# Antibody Fv variants against a Bizionia AraC family transcriptional regulator

## The starting interface

The starting design is an antibody Fv that sits across strands and loops of an AraC family transcriptional regulator from Bizionia. All structures here are computed models, and the outcomes are predicted from them rather than measured.

Target, possibly a single domain: MNMLHNIAQGLEHSEQIVLKNLFNSESSNLTAVSLKREVILPKRIASTKTKILVVKGEIDFNMEGQSFRLAMFDTYNVPLEQAYCIQAYNDAVFLVLAEH

Starting design: VH: EVQLVESGGGLVQPGGSLRLSCAASGFTDDNYITHWVRQAPGKGLEWVASIFSFPGKTSYADSVKGRFTISADTSKNTAYLQMNSLRAEDTAVYYCARVPIYTRESYSPNYLAYWGQGTLVTVSS VL: DIQMTQSPSSLSASVGDRVTITCRASQSIDSYLAWYQQKPGSAPSLLIYSASTLQSGVPSRFSGSRSGTDFTLTISSLQPEDFATYYCQQYYNSKSLTFGQGTKVEIK

Predicted starting complex, target first:
Amino acid sequence: MNMLHNIAQGLEHSEQIVLKNLFNSESSNLTAVSLKREVILPKRIASTKTKILVVKGEIDFNMEGQSFRLAMFDTYNVPLEQAYCIQAYNDAVFLVLAEH
Amino acid sequence: EVQLVESGGGLVQPGGSLRLSCAASGFTDDNYITHWVRQAPGKGLEWVASIFSFPGKTSYADSVKGRFTISADTSKNTAYLQMNSLRAEDTAVYYCARVPIYTRESYSPNYLAYWGQGTLVTVSS
Amino acid sequence: DIQMTQSPSSLSASVGDRVTITCRASQSIDSYLAWYQQKPGSAPSLLIYSASTLQSGVPSRFSGSRSGTDFTLTISSLQPEDFATYYCQQYYNSKSLTFGQGTKVEIK
Repeated sequence: MNMLHNIAQGLEHSEQIVLKNLFNSESSNLTAVSLKREVILPKRIASTKTKILVVKGEIDFNMEGQSFRLAMFDTYNVPLEQAYCIQAYNDAVFLVLAEH
Repeated sequence: EVQLVESGGGLVQPGGSLRLSCAASGFTDDNYITHWVRQAPGKGLEWVASIFSFPGKTSYADSVKGRFTISADTSKNTAYLQMNSLRAEDTAVYYCARVPIYTRESYSPNYLAYWGQGTLVTVSS
Repeated sequence: DIQMTQSPSSLSASVGDRVTITCRASQSIDSYLAWYQQKPGSAPSLLIYSASTLQSGVPSRFSGSRSGTDFTLTISSLQPEDFATYYCQQYYNSKSLTFGQGTKVEIK
């Protein structure tokens, strides 16, 4: 069963946020995140190399003084040691690849 | 125990300015949304403005755009509403309200779970 | 802006009555609707969010429901402390929150 499909189905069942680990090893992990429209993944800081890939919808990546709209298939390297939050512009799914 | 306390209300002439404060205590997170909601005497509730404490995004009702500025000082856990070019129709009790953005499985940041007791602004000659 | 049309504007009822208040949105807002109670001289307090979820500490006699763009607040058996004004509020558009006009519930 495709885990991304299952996560997208969570949005159709009115779940506000769904997180699923897709892959985890000694060196890295891959997490899928779904957010209903305007739901916020709250403030956090990336302490290791982290990349975001949008697979459905659009998100706003917010930092102090900066905001970027990321659309389907956009990728973004998260700046280290800088606070950020993510808000769904519409129903969205994105992947987070992080090193350990 | 959470508490919101508004201050800064008073009597002001049309065209004047006031700055309202909303001091929060008992909240444990530093990533939250503060709203201002006003109520004219004998009238209903009207949303005025919002600020996300991080990254500082703001939104305003059309009735106050260009005249009011919302801001936040997260080190003091306080939000402010700068009101310029005040008009008689701005006369109201001003409430601040707050919803933490994230607790566990927060669904939406914009329903108003916590309210202060309000501060009265009167705009008259 | 999303308009919230609330009805009735006022009603009179007796203790023990079933009370129903409705709110209609001018467009789809999913379940992004909250209900508030306000007693004279006090700030509003949250009763219901997500159209039907009771806020902690709210008595079970309060309930909310949704049918399309129509939302209903029901008090199954009115108590003396329930005489107040009730407001609905959409939060589907976080950049422009809007309230209904209010429904005043008075003792008969």

H: and L: mark the binder's heavy and light chains, each numbered sequentially; target residues have no prefix.

In CDR-H2, H:F54 lies against K43, M63, E64 and A83 to C85, while H:K57 pairs with D60. CDR-H3 touches I40 and P42, and the light chain meets K36, R37 and E38. This design is the first template, the running best from which each variant is made.

## CDR-H2, CDR-H3 and CDR-L3

Replacing P with A at position H:55 and K with R at L:95 is predicted to stabilize the complex. H:A55 stays against N62 and adds a backbone hydrogen bond with Q66, while H:F54 gains one with G65. Alanine has the amide hydrogen that proline lacks and constrains the loop less, which may permit this pairing. L:R95 makes no lasting contact in this model. Both replacements enter the template.

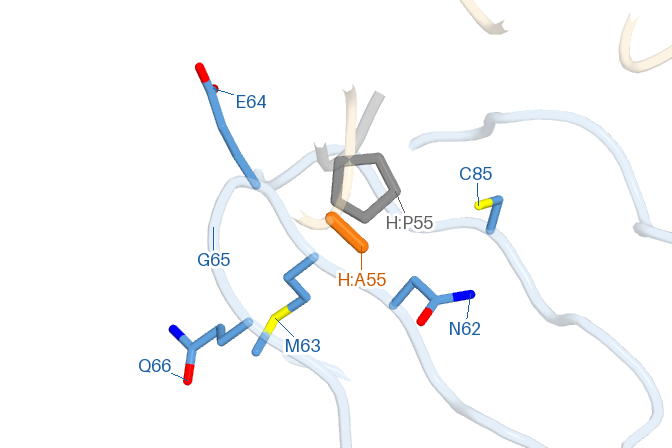
P to A at H:55 near N62, G65 and Q66, with the old side chain gray, the new one orange and target residues blue. The close-ups each come from a single predicted structure, whose polar contacts are dashed; only those that persist from model to model count as bonds in the text.

With T to S at H:103, S to D at H:106 and Y to G at L:92, predicted affinity rises. H:D106 gains a hydrogen bond to Q16, and the H:Y107 backbone bonds to Q16 and I40. This anchoring of CDR-H3 may outweigh the R37 contacts lost at L:92. H:103 remains outside the interface. All three are carried forward.

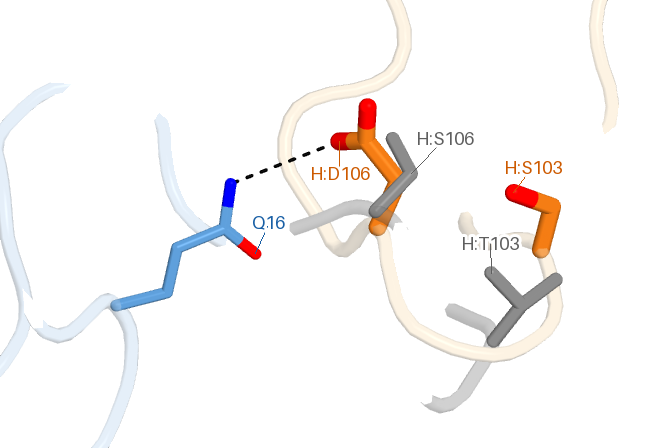
S to D at H:106 and T to S at H:103, with Q16.

Predicted binding is far weaker after F to I at H:52 and G to Y at L:92. The phenylalanine rests on N62 and C85, which isoleucine only grazes here, although L:Y92 regains its hold on R37. Looser CDR-H2 packing may contribute in this combination. The template stands.

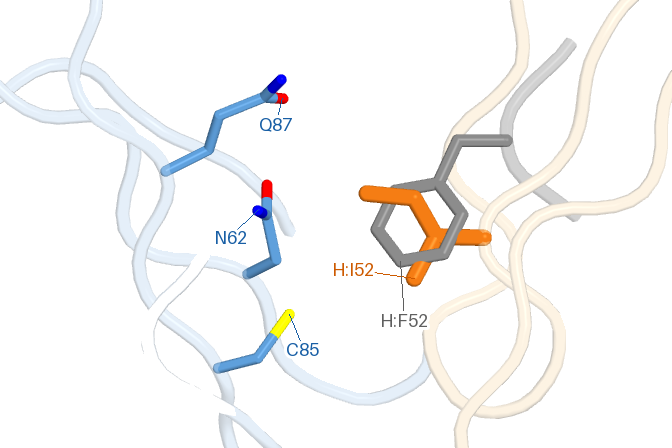
F to I at H:52 beside N62, C85 and Q87.

Y to K at H:107 with S to I at H:108 is predicted to diminish binding. Lysine gives up the tyrosine's packing against I17 and P42 and its backbone bonds. H:I108 contacts Q16 and V39 but lacks serine's hydrogen bond to Q16, so the loop probably loses more anchoring than it gains. Neither is kept.

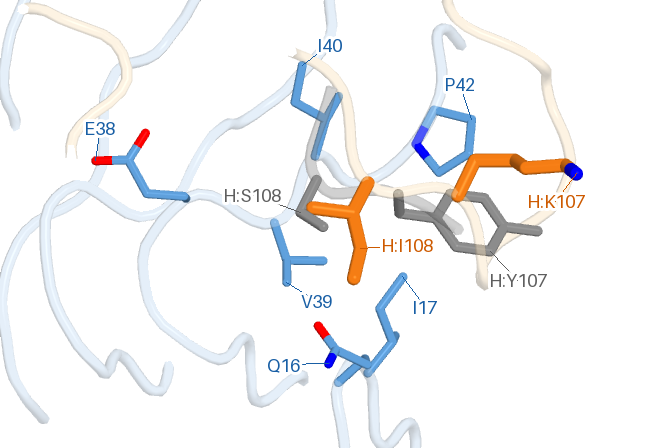
Y to K at H:107 and S to I at H:108, with Q16, I17, V39 and P42.

The modelled interaction gets weaker with F to M at H:54 and Y to S at H:107. Methionine preserves much of the ring's packing but misses N62 and E64. Serine touches E15 in place of the tyrosine's broader footprint. Either loss could matter, and both replacements are dropped.

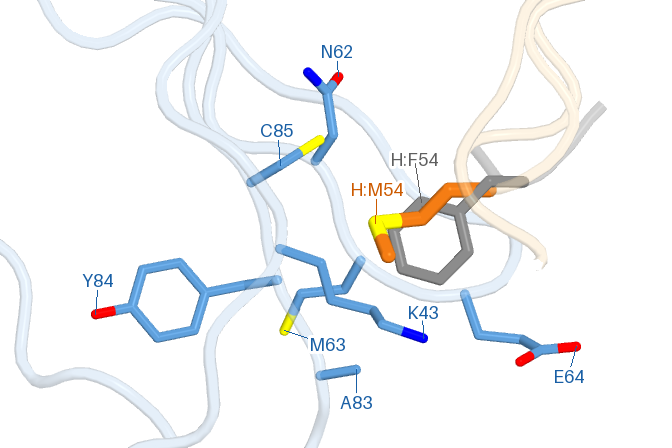
F to M at H:54 among K43, M63, Y84 and C85.

For A to T at H:55 and E to S at H:105, predicted affinity falls. Threonine adds contact with Q66 and S67, while H:K57 leaves S67 and approaches the like-charged R69. The branched side chain may displace that lysine unfavorably. H:105 only skims Q16 either way. The template is unchanged.

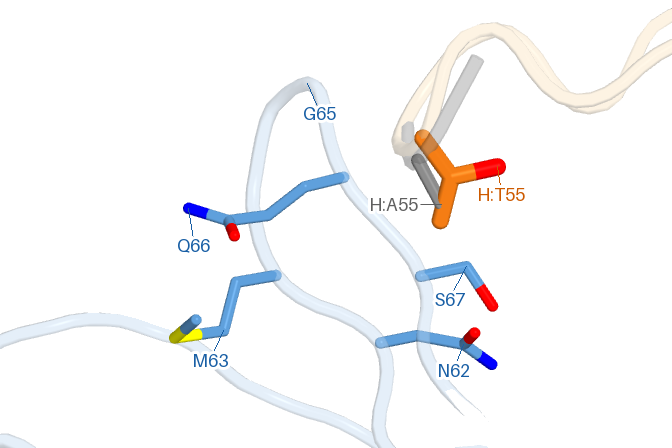
A to T at H:55 near N62, Q66 and S67.

Y to I at H:102 with R to Y at L:95 is predicted to destabilize the complex. In the current template, L:R95 forms a salt bridge with E38 and lies against Y89; the uncharged tyrosine does neither. H:I102 also loses P42. Both losses are plausible causes, and the variant is set aside.

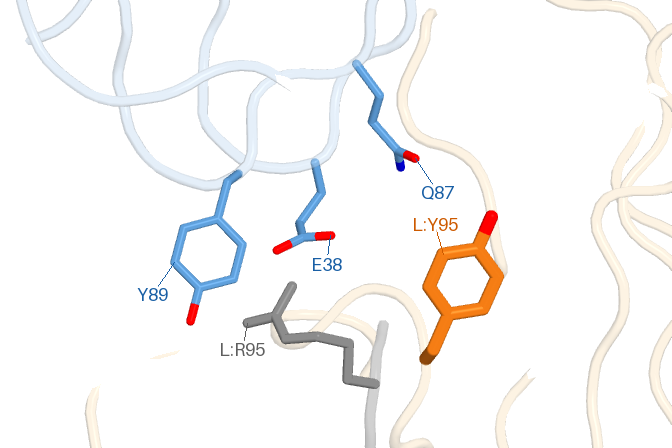
R to Y at L:95 with E38, Q87 and Y89.

After F to D at H:52 and F to H at H:54, predicted affinity falls sharply. The variant cannot be placed reliably, so its contacts are unknown. The original rings cover the patch around N62 and C85, where burying a carboxylate and a more polar ring is probably costly. Neither replacement is retained.

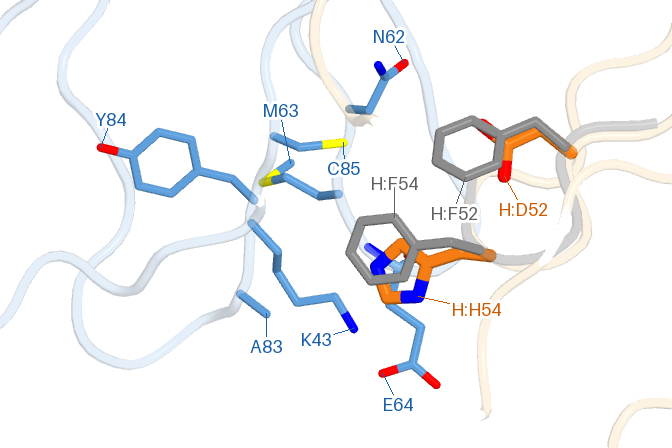
F to H at H:54 and F to D at H:52, overlaid on the template's pose near N62, Y84 and C85.

F to A at H:54 with Y to L at L:91 makes predicted binding much weaker. No dependable binding orientation emerges. L:Y91 hardly reaches E38 in the template, whereas H:F54 is extensively packed, so shrinking that ring to a methyl group is the likelier cause. The template stays.

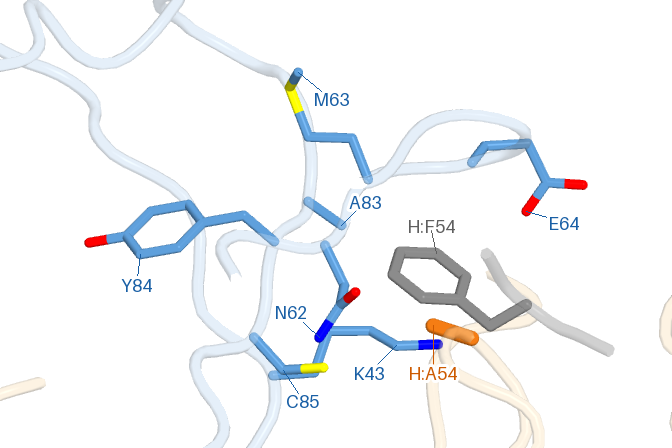
F to A at H:54 with K43, M63, Y84 and C85.

F to I at H:52 with P to L at H:109 is predicted to boost binding. Where proline touches I40, leucine lies against E38 and V39, and neighboring H:S108 now pairs its backbone with I40. Removing proline may free the loop to align with this strand. H:I52 keeps both N62 and C85 this time, suggesting that its effect depends on the accompanying replacements. Both join the template.

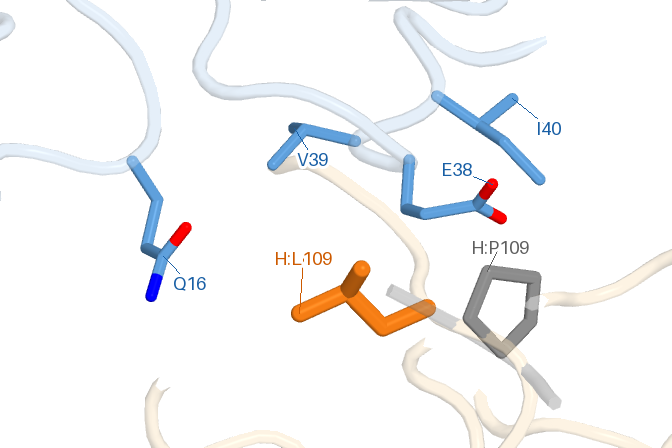
P to L at H:109 beside E38, V39 and I40.

## CDR-L1 and the loops around it

With I to R at L:29 and Y to N at L:32, the modelled interaction gets far weaker. The variant's placement is uncertain. In the template, L:Y32 hydrogen-bonds to Q16 and the R37 backbone while covering R37 and E38, a span asparagine is unlikely to match. Arginine at L:29, typically an inward-facing position, could also distort the loop. Both are discarded.

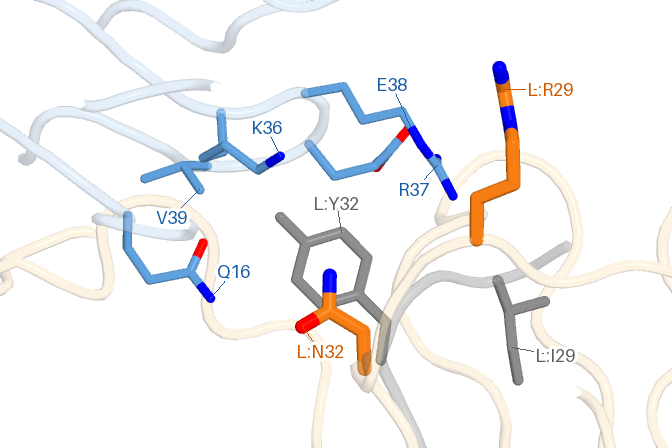
Y to N at L:32 and I to R at L:29, overlaid on the template's pose near Q16, R37 and E38.

Predicted binding is weaker with Y to W at both H:32 and H:107, plus S to R at L:28. Tryptophan meets Q16, I17 and V39 just as H:Y107 does, and the other two positions remain peripheral. H:F54 loses M63 and H:S108 loses its packing against I40, but the contacts offer no clear explanation. The template is retained.

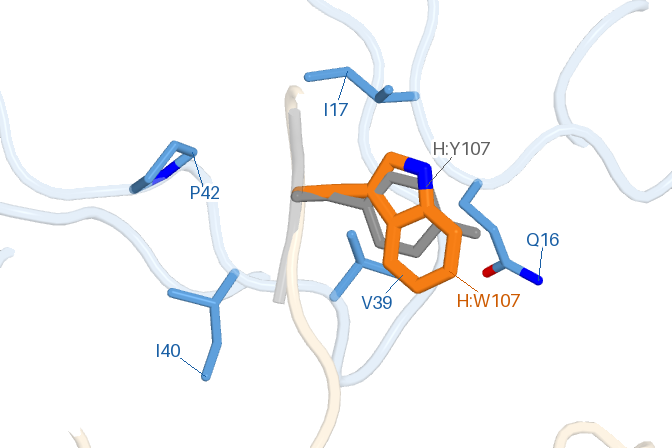
Y to W at H:107 with Q16, I17 and V39.

D to Q at H:30, S to K at H:108 and L to Y at H:109 are together predicted to destabilize the complex greatly. CDR-H3 appears to slip along the strand: H:108 moves from I40 to V39, H:109 shifts to I40, and the backbone bond passes to H:Y107. H:30 loses only a marginal touch on K43. None is carried forward.

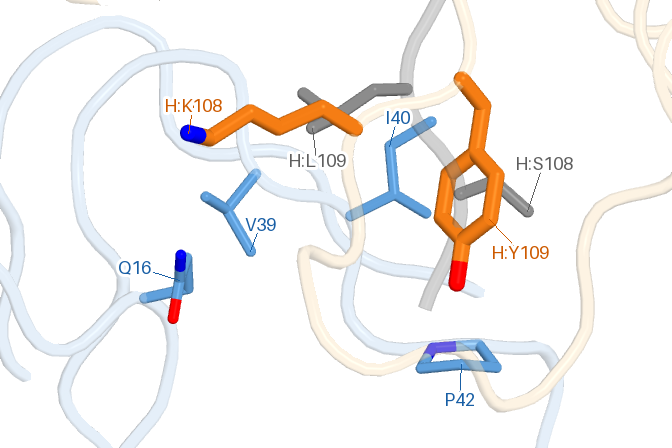
S to K at H:108 and L to Y at H:109 near V39 and I40, with the template overlaid on the variant's pose.

Predicted affinity falls steeply with I to F at H:52, Y to E at H:107 and Y to D at L:32. No trustworthy arrangement is found. Phenylalanine serves at H:52 in earlier templates, so suspicion rests on exchanging two packed tyrosines for acids, one beside the negative E38. The template holds.

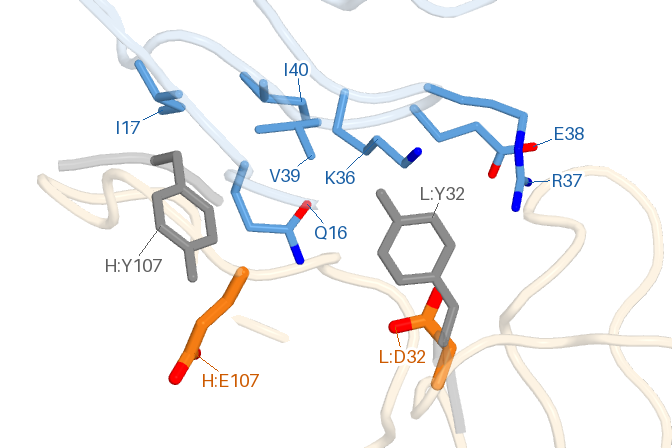
Y to D at L:32 and Y to E at H:107, with Q16, R37, E38 and V39.

Y to R at H:32, A to F at H:55 and S to G at H:103 are predicted to diminish binding severely. The complex is too uncertain to assign contacts. Of the original residues, only H:A55 steadily touches the target, and a phenyl ring there may crowd N62. The variant is dropped.

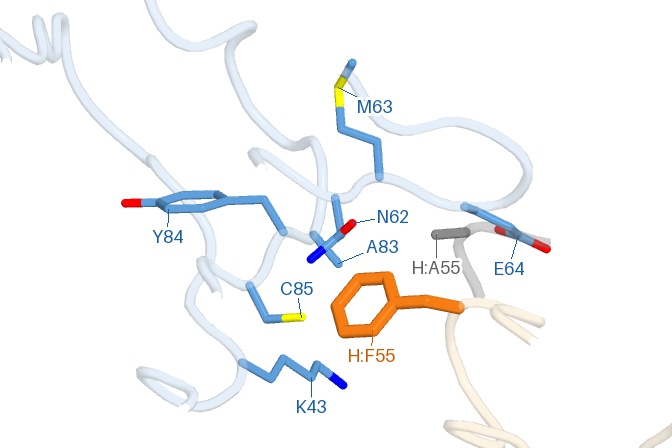
A to F at H:55 near N62, M63 and E64.

## The surface around Q16 and R37

The modelled interaction gets weaker with D to S at H:106, L to Y at H:109 and G to Y at L:92. H:Y109 keeps leucine's contacts and hydrogen-bonds to Q16, while L:Y32 loses its own bond there. Likewise, L:Y92 settles against R37 as L:D30 loses its salt bridge to it. The new tyrosines may simply displace existing partners; H:106 stays marginal. None is adopted.

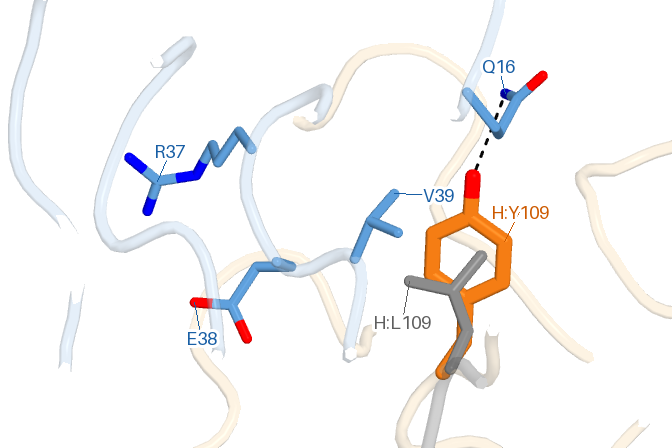
L to Y at H:109 with Q16, E38 and V39.

Y to S at H:107 with Y to F at L:32 leaves predicted binding far weaker. Serine largely vacates the surface of Q16, I17 and V39. Lacking the hydroxyl, L:F32 keeps E38 but loses the hydrogen bonds to Q16 and R37. Both losses probably contribute, and the template keeps its tyrosines.

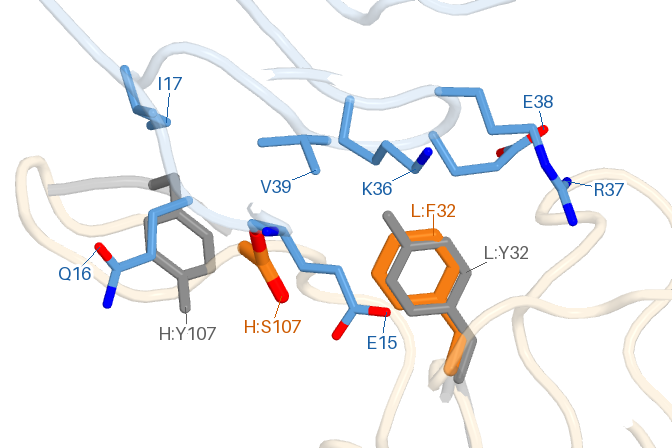
Y to F at L:32 and Y to S at H:107, with Q16, I17, R37 and E38.

With D to G at H:106 and G to Y at L:92, predicted affinity is essentially unchanged. H:106 only brushes the target before and after. L:Y92 again gains packing against R37 while the L:D30 salt bridge disappears, possibly an even trade. The template remains.

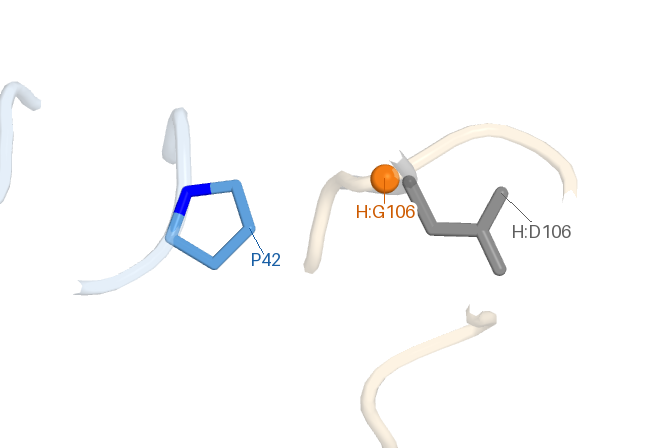
D to G at H:106 near P42.

## The complete interface

Best design overall: VH: EVQLVESGGGLVQPGGSLRLSCAASGFTDDNYITHWVRQAPGKGLEWVASIISFAGKTSYADSVKGRFTISADTSKNTAYLQMNSLRAEDTAVYYCARVPIYSREDYSLNYLAYWGQGTLVTVSS VL: DIQMTQSPSSLSASVGDRVTITCRASQSIDSYLAWYQQKPGSAPSLLIYSASTLQSGVPSRFSGSRSGTDFTLTISSLQPEDFATYYCQQYGNSRSLTFGQGTKVEIK

It differs from the start by H:I52, H:A55, H:S103, H:D106, H:L109, L:G92 and L:R95, and its predicted binding is far stronger. These replacements arrive in groups, so their individual contributions are unresolved.

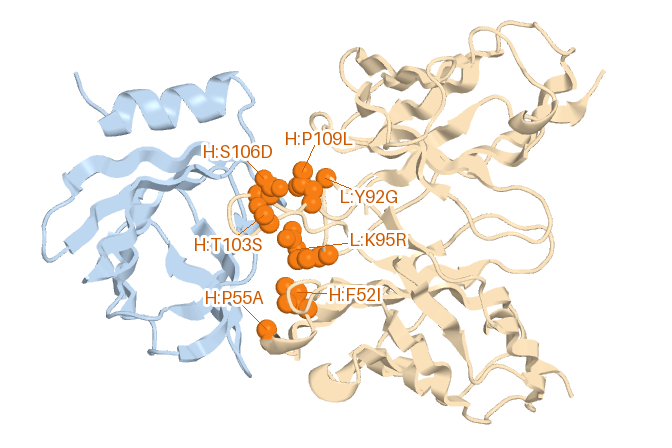
The final complex, with the target pale blue, the binder pale orange and side chains that differ from the start as orange spheres.

Around N62 and C85, the predictions favor a hydrophobic CDR-H2: phenylalanine at H:54, a nonpolar residue at H:52 and a small one at H:55, with H:K57 facing D60. In CDR-H3 they favor tyrosine at H:107 over I17, serine at H:108 pairing its backbone with I40, and leucine at H:109 against E38 and V39. On the light chain, they favor tyrosine at L:32 linking Q16 and R37, with complementary charges at L:D30 for R37 and L:R95 for E38.

The predictions disfavor combinations that shrink H:F54, replace H:Y107 or L:Y32, put acids at packed positions, or add bulk at H:55, H:108 or H:109.